Our starting design was a nanobody of 115 residues, seated against the strands and loops of a single-strand binding protein family protein from Pseudomonadota. Every structure and binding outcome here was predicted by computation, and none was measured in an assay.

The target sequence was: MLTATITGGLTSFLSTTPEGHRYCTIYSDEARRSVRALVLNDTHAELISKLPKHARLTVTGQLRSKGAIGPSGQTLAYLSIVVQTMKIHGEHQ

The nanobody began as: QLQLVESGGGLVQAGGSMRLSCAASRNIIDYYMGWHRQAPGKQRELVAKISSGSTDYADSVKGRFTISRDNTKNTVYLQMNSLKVEDTAVYYCAAGDIINFPDYWGQGTQVTVSS

Predicted starting complex, target first:
């Protein structure tokens, strides 16, 4: 099991995957990567749904690499994190 | 990361036309691009999507709306014809590298269709 802490900016609305799971996307400048955060906790989901675009947050949880199909039919790998804890950083400027 | 900025919204009479634009901060050729809309009190819904080889539309807009892209300008357009009052919504541009899984969204542009 791989656990990670990701700090970054919210780039997406809270949405539902094709499998029915809630997610949002966090972009980390340090990692230069987008990470898809799976949000299983209803309280976390409610908080995220109220955040503006670019809100800064830190999540911790299980880091996973998942496969998907890209726009040209290519196989892609992307990062996701199953959120265990979440911290929302201050008012947005 | 990819930033998206919508423009072109406003007030239009029913039966009229309007074109929305979505400017992207970098090359869009490797993204699924799309337009979504959210009317007051309703869930956000897909309107149209485009990739390098295909387009797709919600049934409610087929024949009236056309999505297109200009890769040299990193811009996606939504041409909306025969507008109806029920098309009134905030329209969002969205992008993702995985089908049906957008990661980046614009801030939206209001389209209001008056009778």
């Amino acid at each position: 099991m791989l656990t990670a802490t990701i700090t970054g900016g919210l780039t997406s609305f809270l949405s539902t995957t094709p499998e029915g799971h809630r997610y949002c996307t966090i972009y980390s400048d340090e990692a230069r990567r987008s990470v898809r955060a799976l949000v299983l906790n209803d309280t976390h989901a409610e908080l995220i749904s109220k955040l503006p675009k670019h809100a800064r947050l830190t999540v911790t949880g299980q880091l996973r690499s998942k496969g998907a199909i890209g726009p040209s039919g290519q196989t892609l790998a992307y990062l996701s994190i199953v959120v265990q804890t979440m911290k929302i950083h201050g008012e947005h400027q | 990361q990819l930033q998206l900025v919508e423009s072109g919204g406003g007030l239009v009479q029913a039966g009229g036309s309007m074109r929305l634009s979505c400017a992207a901060s970098r090359n869009i050729i490797d993204y699924y691009m799309g337009w979504h809309r959210q009317a007051p009190g309703k869930q956000r819904e897909l309107v149209a999507k485009i990739s390098s080889g295909s387009t797709d539309y919600a049934d409610s807009v087929k024949g009236r709306f056309t999505i297109s892209r200009d890769n040299t300008k990193n811009t996606v357009y939504l041409q909306m014809n025969s507008l109806k009052v029920e098309d009134t919504a905030v329209y969002y541009c969205a992008a993702g590298d995985i089908i049906n899984f957008p990661d980046y969204w614009g801030q939206g542009t209001q389209v209001t269709v008056s009778s």

Residues are numbered sequentially along each chain, without an antibody scheme. The binder leaned mostly on CDR3. Its Asp97 and Asp103 formed salt bridges with target Arg36, its Ile98 lay against target Ala68 and Tyr78, and its Phe101 rested on target Thr17, Tyr23 and Arg36. The binder's stretch from Pro102 to framework Trp105 added hydrogen bonds to target Thr11, Tyr23, Thr25, Ser34 and Lys53.

To one side, CDR1 Tyr32 covered the target's Gly70 and Pro71. Elsewhere, framework residues Arg44, Tyr92 and Trp105 gathered around target Phe13. Each variant was built from, and compared with, the best design so far, which I'll call the reference.

Against the target, p.Tyr32Trp/p.Ile98Glu made for a far worse predicted binder. The pair enlarged the ring over target Gly70 and Pro71 and put a charge where isoleucine had met target Ala68 and Tyr78. No reliable binding arrangement emerged, and this variant alone could not tell us which mutation was responsible.

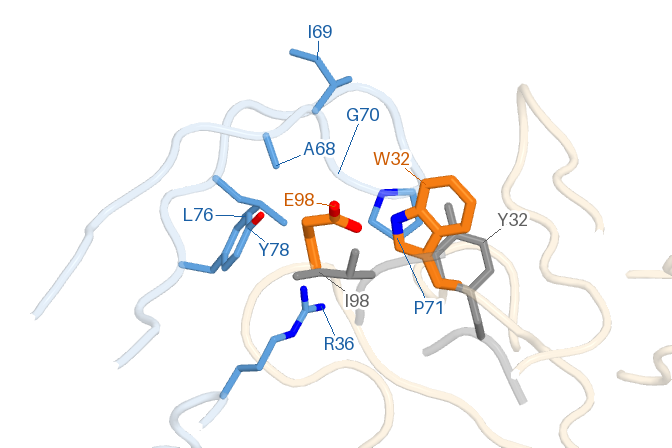
Here is p.Tyr32Trp/p.Ile98Glu, with old side chains gray, new ones orange, and target residues, including Ala68, Pro71 and Tyr78, blue. Here and below, any dashes link polar atoms that lie close in one sampled model; only those that persist from model to model count as bonds in the text.

The next change was p.Tyr32Asn/p.Tyr104Arg, and the computed outcome was a steep decline in binding. In CDR3, Tyr104 had leaned on target Thr11 and hydrogen-bonded to target Ser34. Both that ring and the CDR1 ring were gone, and the binder could no longer be placed with any certainty.

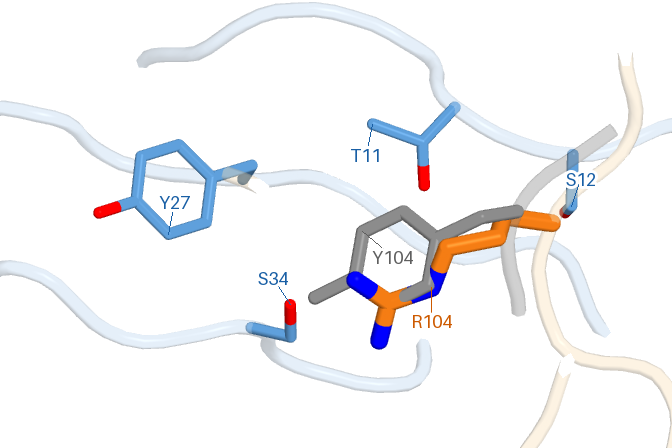
The p.Tyr104Arg mutation is laid onto the reference pose, near target Thr11 and Ser34.

For the binder carrying p.Asp30Asn/p.Asp103Glu, modelled association was strongly disfavored relative to the reference. Binder Asp30 had only grazed target Pro71 and Ser72, whereas Asp103 had engaged target Thr11, Thr25 and Arg36. The new complex was ill defined. I suspect the longer acid fitted poorly, although neither mutation was tested alone.

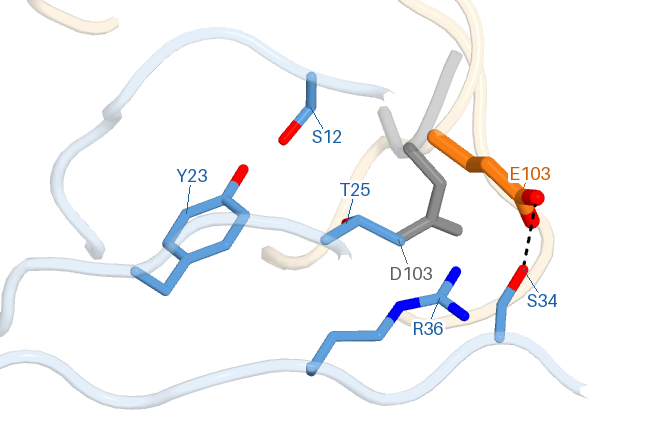
We see p.Asp103Glu among target Tyr23, Thr25, Ser34 and Arg36.

Once p.Tyr32Val was introduced, the nanobody became a much weaker predicted binder, without a dependable docking position. This time the CDR1 position changed by itself. Aromatic rings stack well on proline and on the exposed backbone at glycine, and a short, branched valine probably could not cover target Gly70 and Pro71 that way.

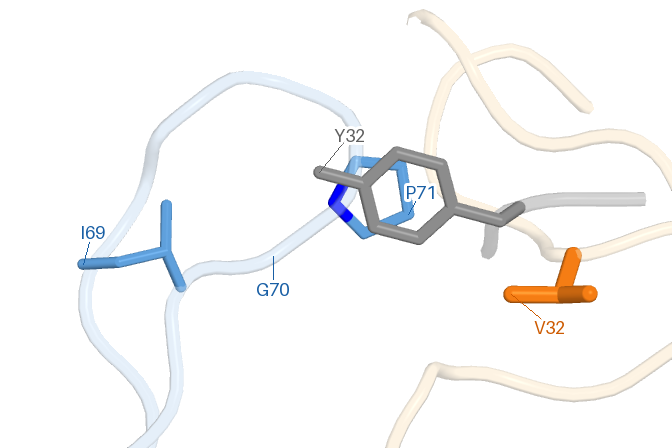
This is p.Tyr32Val beside target Ile69, Gly70 and Pro71.

Now take p.Asp30Glu/p.Pro102Asn, which was expected to weaken the complex severely. The backbone of binder Pro102 had hydrogen-bonded to target Tyr23, and the variant gave no trustworthy structure for comparison. Proline may have held CDR3 in a useful shape, but the accompanying mutation at the edge of the interface could also have contributed.

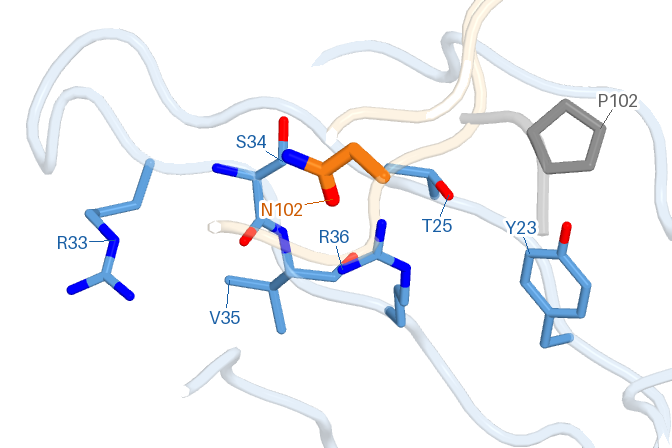
Overlaid on the reference pose, p.Pro102Asn appears with target Tyr23, Thr25 and Arg36.

The single mutation p.Asp103Tyr made for a worse predicted binder. Aspartate had hydrogen-bonded to target Thr25 and paired with the positive charge of target Arg36. A bulky, neutral tyrosine could not supply that salt bridge, which plausibly explained the loss, though its own placement remained uncertain.

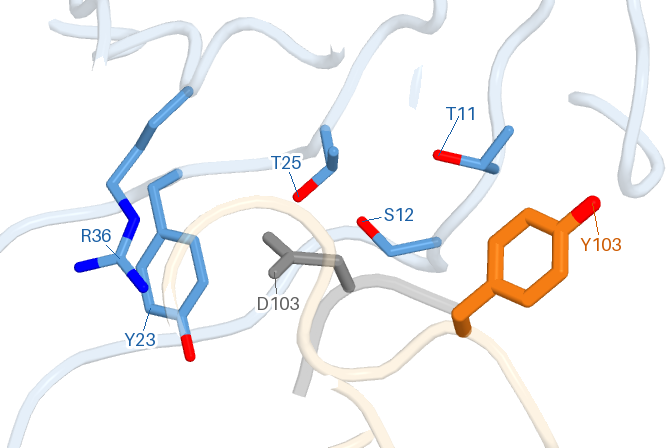
Target Thr11, Thr25 and Arg36 surround p.Asp103Tyr.

With p.Ile98Glu alone, the computed outcome was essentially no change in binding. Glutamate kept the packing against target Ala68 and Tyr78 and added a salt bridge to target Arg36. Binder residues 97 and 98 also gained backbone hydrogen bonds to that tyrosine. Perhaps the cost of placing one acid beside another offset these gains. The starting design remained the reference, and suspicion for the earlier p.Tyr32Trp/p.Ile98Glu result shifted toward the tryptophan.

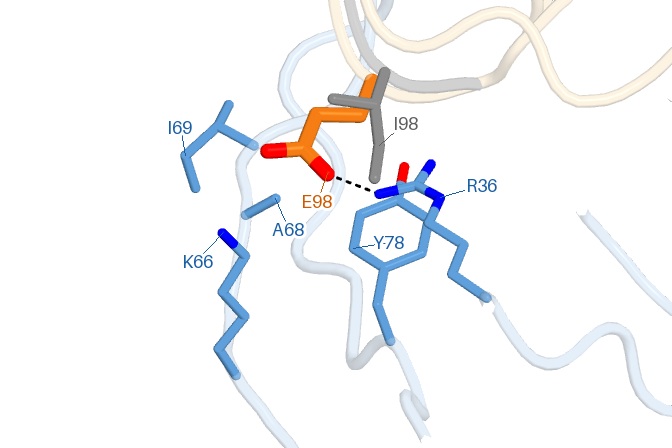
Here p.Ile98Glu is drawn with target Arg36, Ala68 and Tyr78.

For the binder carrying p.Asp97Arg/p.Ile98Glu, predicted association was favored over the reference. Arg97 still lay against target Leu76 but gave up the salt bridge to target Arg36, which Glu98 now supplied. Since the glutamate alone had been neutral, replacing Asp97 made the difference in this setting, possibly by relieving repulsion between neighboring acids. Both mutations were carried forward.

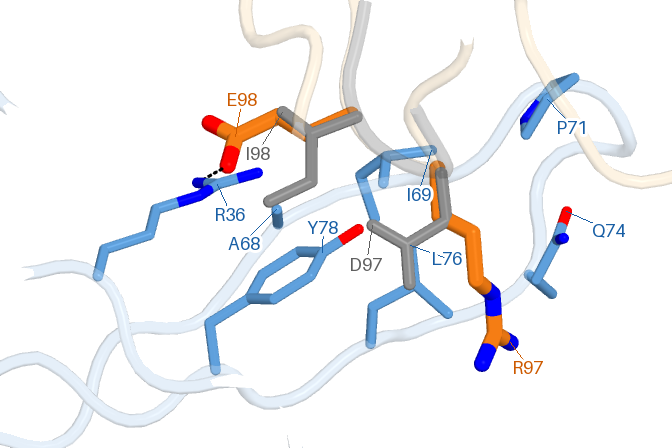
The pair p.Asp97Arg/p.Ile98Glu appears with target Arg36, Leu76 and Tyr78.

Once p.Ile99Lys was introduced, the nanobody became a tighter predicted binder. Neither side chain at this CDR3 position made lasting contact with the target, so the contacts did not explain the gain. Lysine may simply have suited an exposed spot better. It became part of the reference.

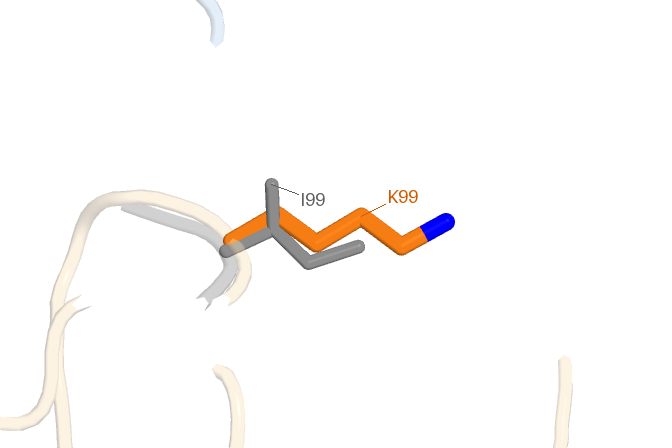
This is p.Ile99Lys, with no target residue near enough to draw.

Over in CDR2, p.Ser52His was expected to leave the complex about as stable as before. Serine had only brushed target Pro71 and Ser72. Histidine settled against Ser72, and binder Gly106 gained a backbone hydrogen bond to target Lys53. These peripheral additions brought no clear benefit, and the serine stayed.

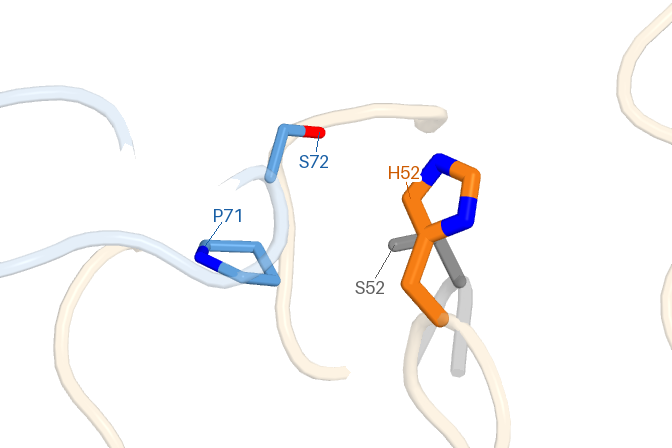
We see p.Ser52His next to target Pro71 and Ser72.

Back in CDR3, p.Glu98Trp made for a worse binder in the predictions. The large ring kept contact with target Ala68 and Tyr78 and reached target Leu76 and Ala77, but the salt bridge to target Arg36 disappeared. Broader packing apparently did not repay the lost charge pair.

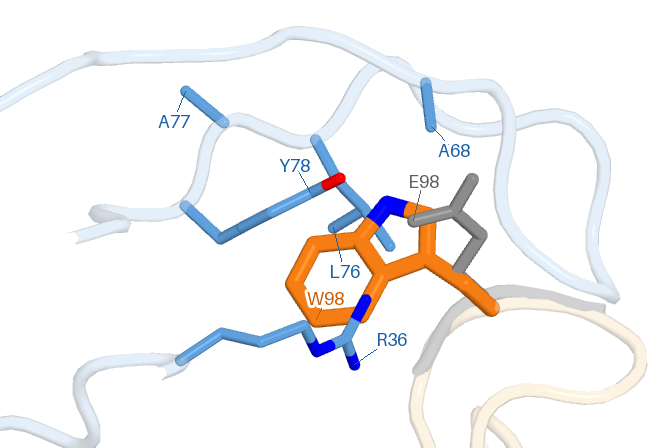
Target Arg36, Ala68, Leu76, Ala77 and Tyr78 frame p.Glu98Trp.

The change p.Arg97Gly followed, and computed binding stayed about level. Packing on target Leu76 was lost, while binder Gly97 and Glu98 made backbone hydrogen bonds to target Tyr78. The reference kept its arginine, but that side chain looked dispensable, suggesting that its earlier benefit came largely from removing the aspartate.

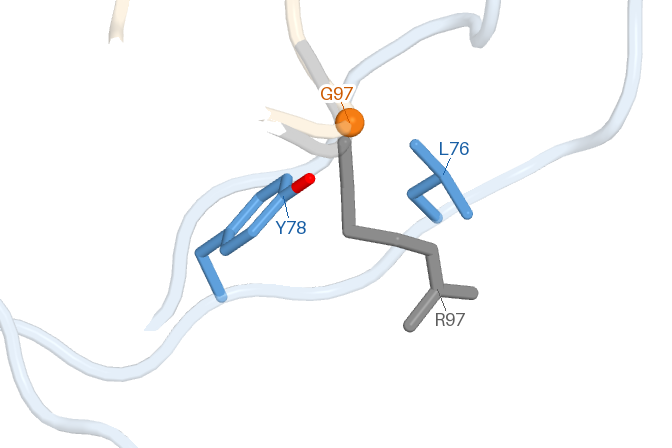
Here is p.Arg97Gly alongside target Leu76 and Tyr78.

For the binder carrying p.Glu98Phe, modelled association was disfavored relative to the reference. Phenylalanine rested on target Ala68, Leu76 and Tyr78 but, like tryptophan, offered no charge to target Arg36. With binder Asp97 gone, this part of the loop seemed to depend on the acid at position 98.

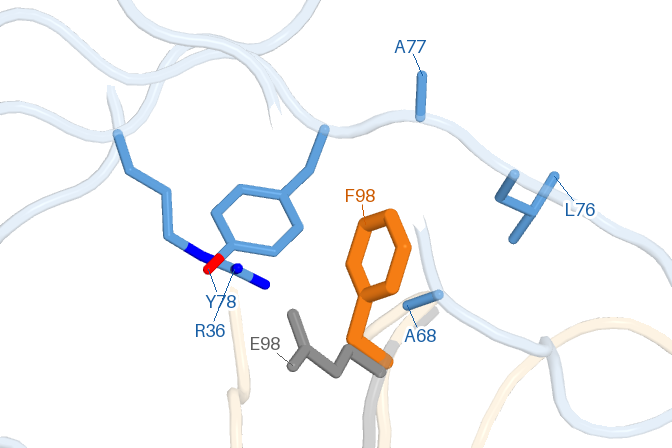
The p.Glu98Phe mutation is shown with target Arg36, Ala68, Leu76 and Tyr78.

Once p.Tyr32Ile was introduced, the nanobody became a far weaker predicted binder, with no convincing seat on the target. Isoleucine, like valine, kept the position hydrophobic. That suggested it was tyrosine's flat face or reach that suited target Gly70 and Pro71.

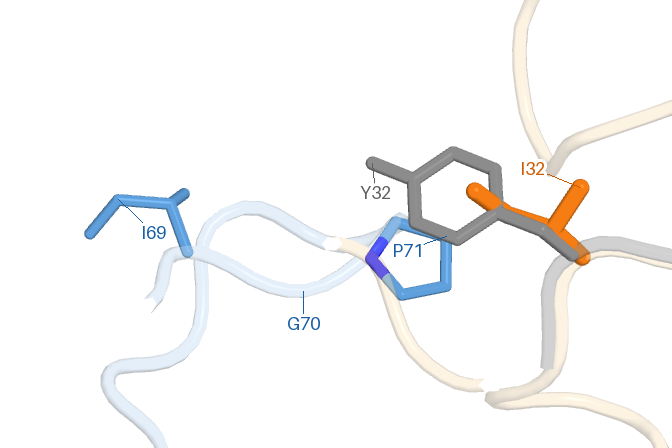
Placed onto the reference pose, p.Tyr32Ile sits by target Ile69, Gly70 and Pro71.

Consider next p.Tyr32Trp/p.Arg97Ser, which was expected to weaken the complex. Tryptophan held on to target Pro71 but lost Gly70, and serine merely skimmed target Leu76 and its surroundings. Binder Pro102 also lost its backbone hydrogen bond to target Tyr23. Because position 97 had tolerated glycine, tryptophan was the likelier cause, although it was not isolated.

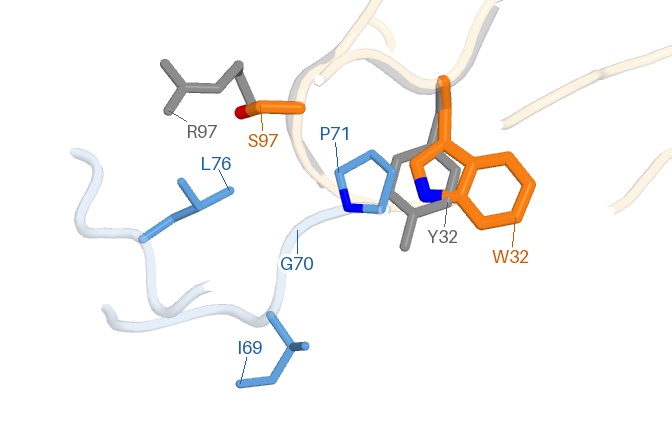
We see p.Tyr32Trp/p.Arg97Ser with target Gly70, Pro71 and Leu76.

Against the target, p.Tyr32Ser made for a much worse predicted binder, and the bound arrangement was left unresolved. Serine retained a hydroxyl but lacked the ring that had covered target Gly70 and Pro71. Again, tyrosine's shape appeared to matter.

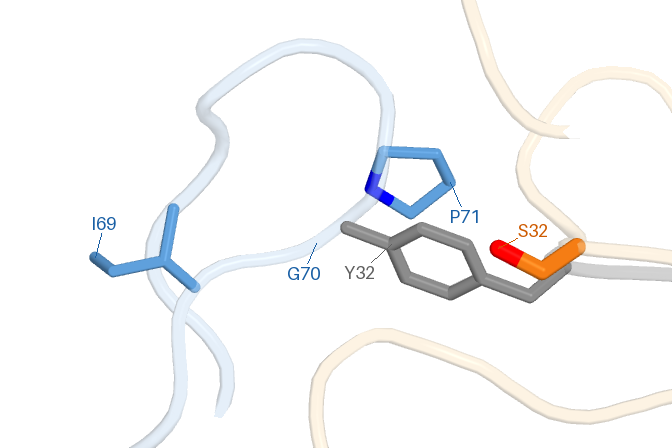
Here p.Tyr32Ser is superimposed on the reference pose near target Gly70 and Pro71.

The binder was then changed by p.Pro102Gly/p.Tyr104Glu, and the computed outcome was a sharp drop in binding. The original residues had contacted target Tyr23, Thr11 and Ser34, and their replacements could not be reliably positioned. A looser backbone, the missing ring or a new acid beside binder Asp103 could each have been responsible.

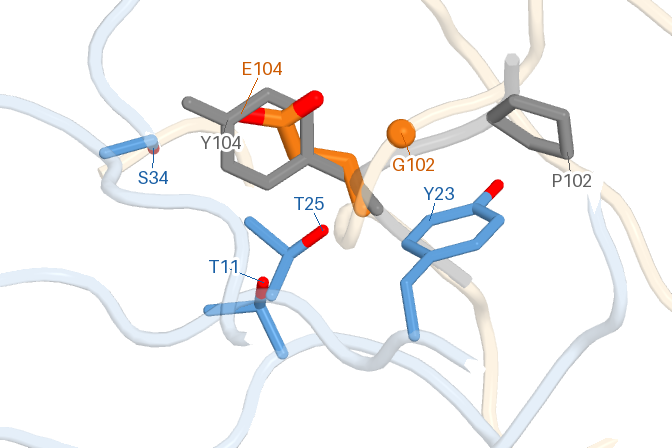
Laid onto the reference pose, p.Pro102Gly/p.Tyr104Glu appears with target Thr11, Tyr23, Thr25 and Ser34.

For the binder carrying p.Arg97Asp, predicted association was less favorable than for the reference. The restored aspartate kept contact with target Leu76, regained its salt bridge to target Arg36, and both touched and hydrogen-bonded to target Tyr78. Those contacts alone would have suggested a gain. The result instead fitted the idea that adjacent acids at binder positions 97 and 98 carried a cost.

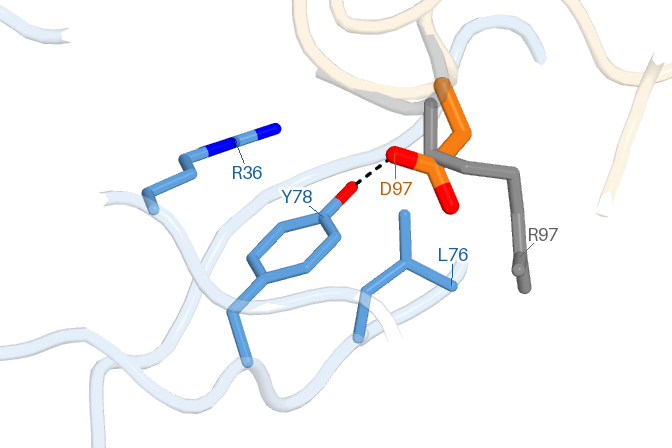
This is p.Arg97Asp with target Arg36, Leu76 and Tyr78.

Once p.Phe101Met was introduced, the nanobody became a tighter binder in the predictions. In the reference, phenylalanine had lain against target Thr17, Pro18, Tyr23 and Arg36. Methionine kept those neighbors and added a backbone hydrogen bond to Arg36, perhaps because its flexible side chain let the loop settle more closely. This mutation was kept.

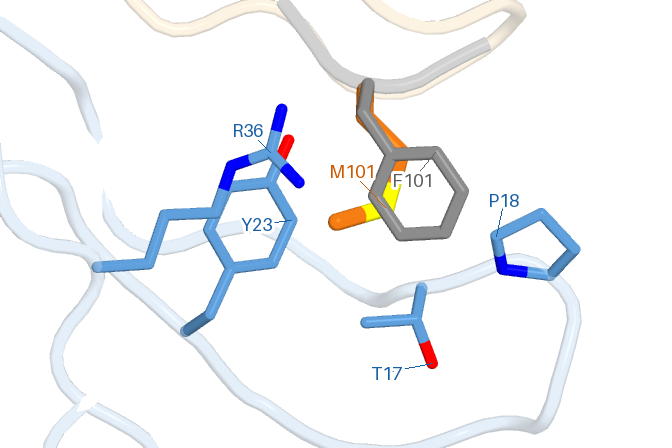
Target Thr17, Pro18, Tyr23 and Arg36 are drawn around p.Phe101Met.

That left p.Asp97Arg/p.Ile98Glu/p.Ile99Lys/p.Phe101Met as the best design overall. It was predicted to bind far better than the start, with a well-defined modelled interface.

Its sequence was: QLQLVESGGGLVQAGGSMRLSCAASRNIIDYYMGWHRQAPGKQRELVAKISSGSTDYADSVKGRFTISRDNTKNTVYLQMNSLKVEDTAVYYCAAGREKNMPDYWGQGTQVTVSS

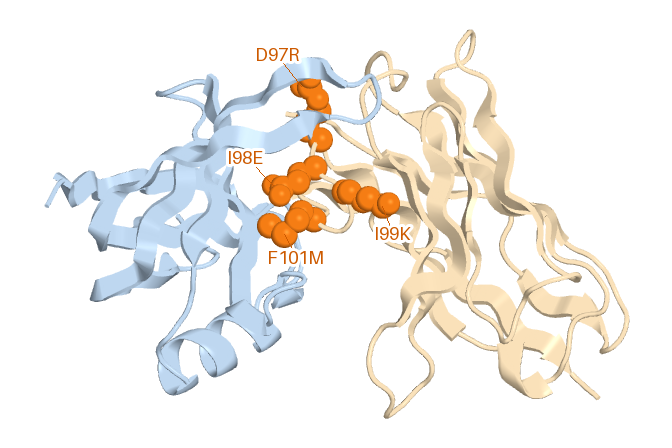
The whole final complex shows the target in pale blue and the binder in pale orange, with side chains that differ from the start as orange spheres.

So what did this target want from a binder? The predictions favored a CDR3 organized around target Arg36. That meant a short acid at binder position 103, a glutamate at 98 that also lay against target Ala68 and Tyr78, and a flexible, hydrophobic methionine at 101. Beside Glu98, they preferred arginine or glycine to aspartate at 97, and lysine to isoleucine at 99.

They also favored tyrosine at binder position 32, over target Gly70 and Pro71. Binder Pro102 and Tyr104 looked worth keeping, though they were only changed in paired mutations, and the framework contacts around target Phe13 persisted without being tested. The things to avoid, on these predictions, were small or branched side chains at 32 and probably tryptophan too, aromatic rings in place of the acids at 98 and 103, and a second acid at 97, even when it added contacts.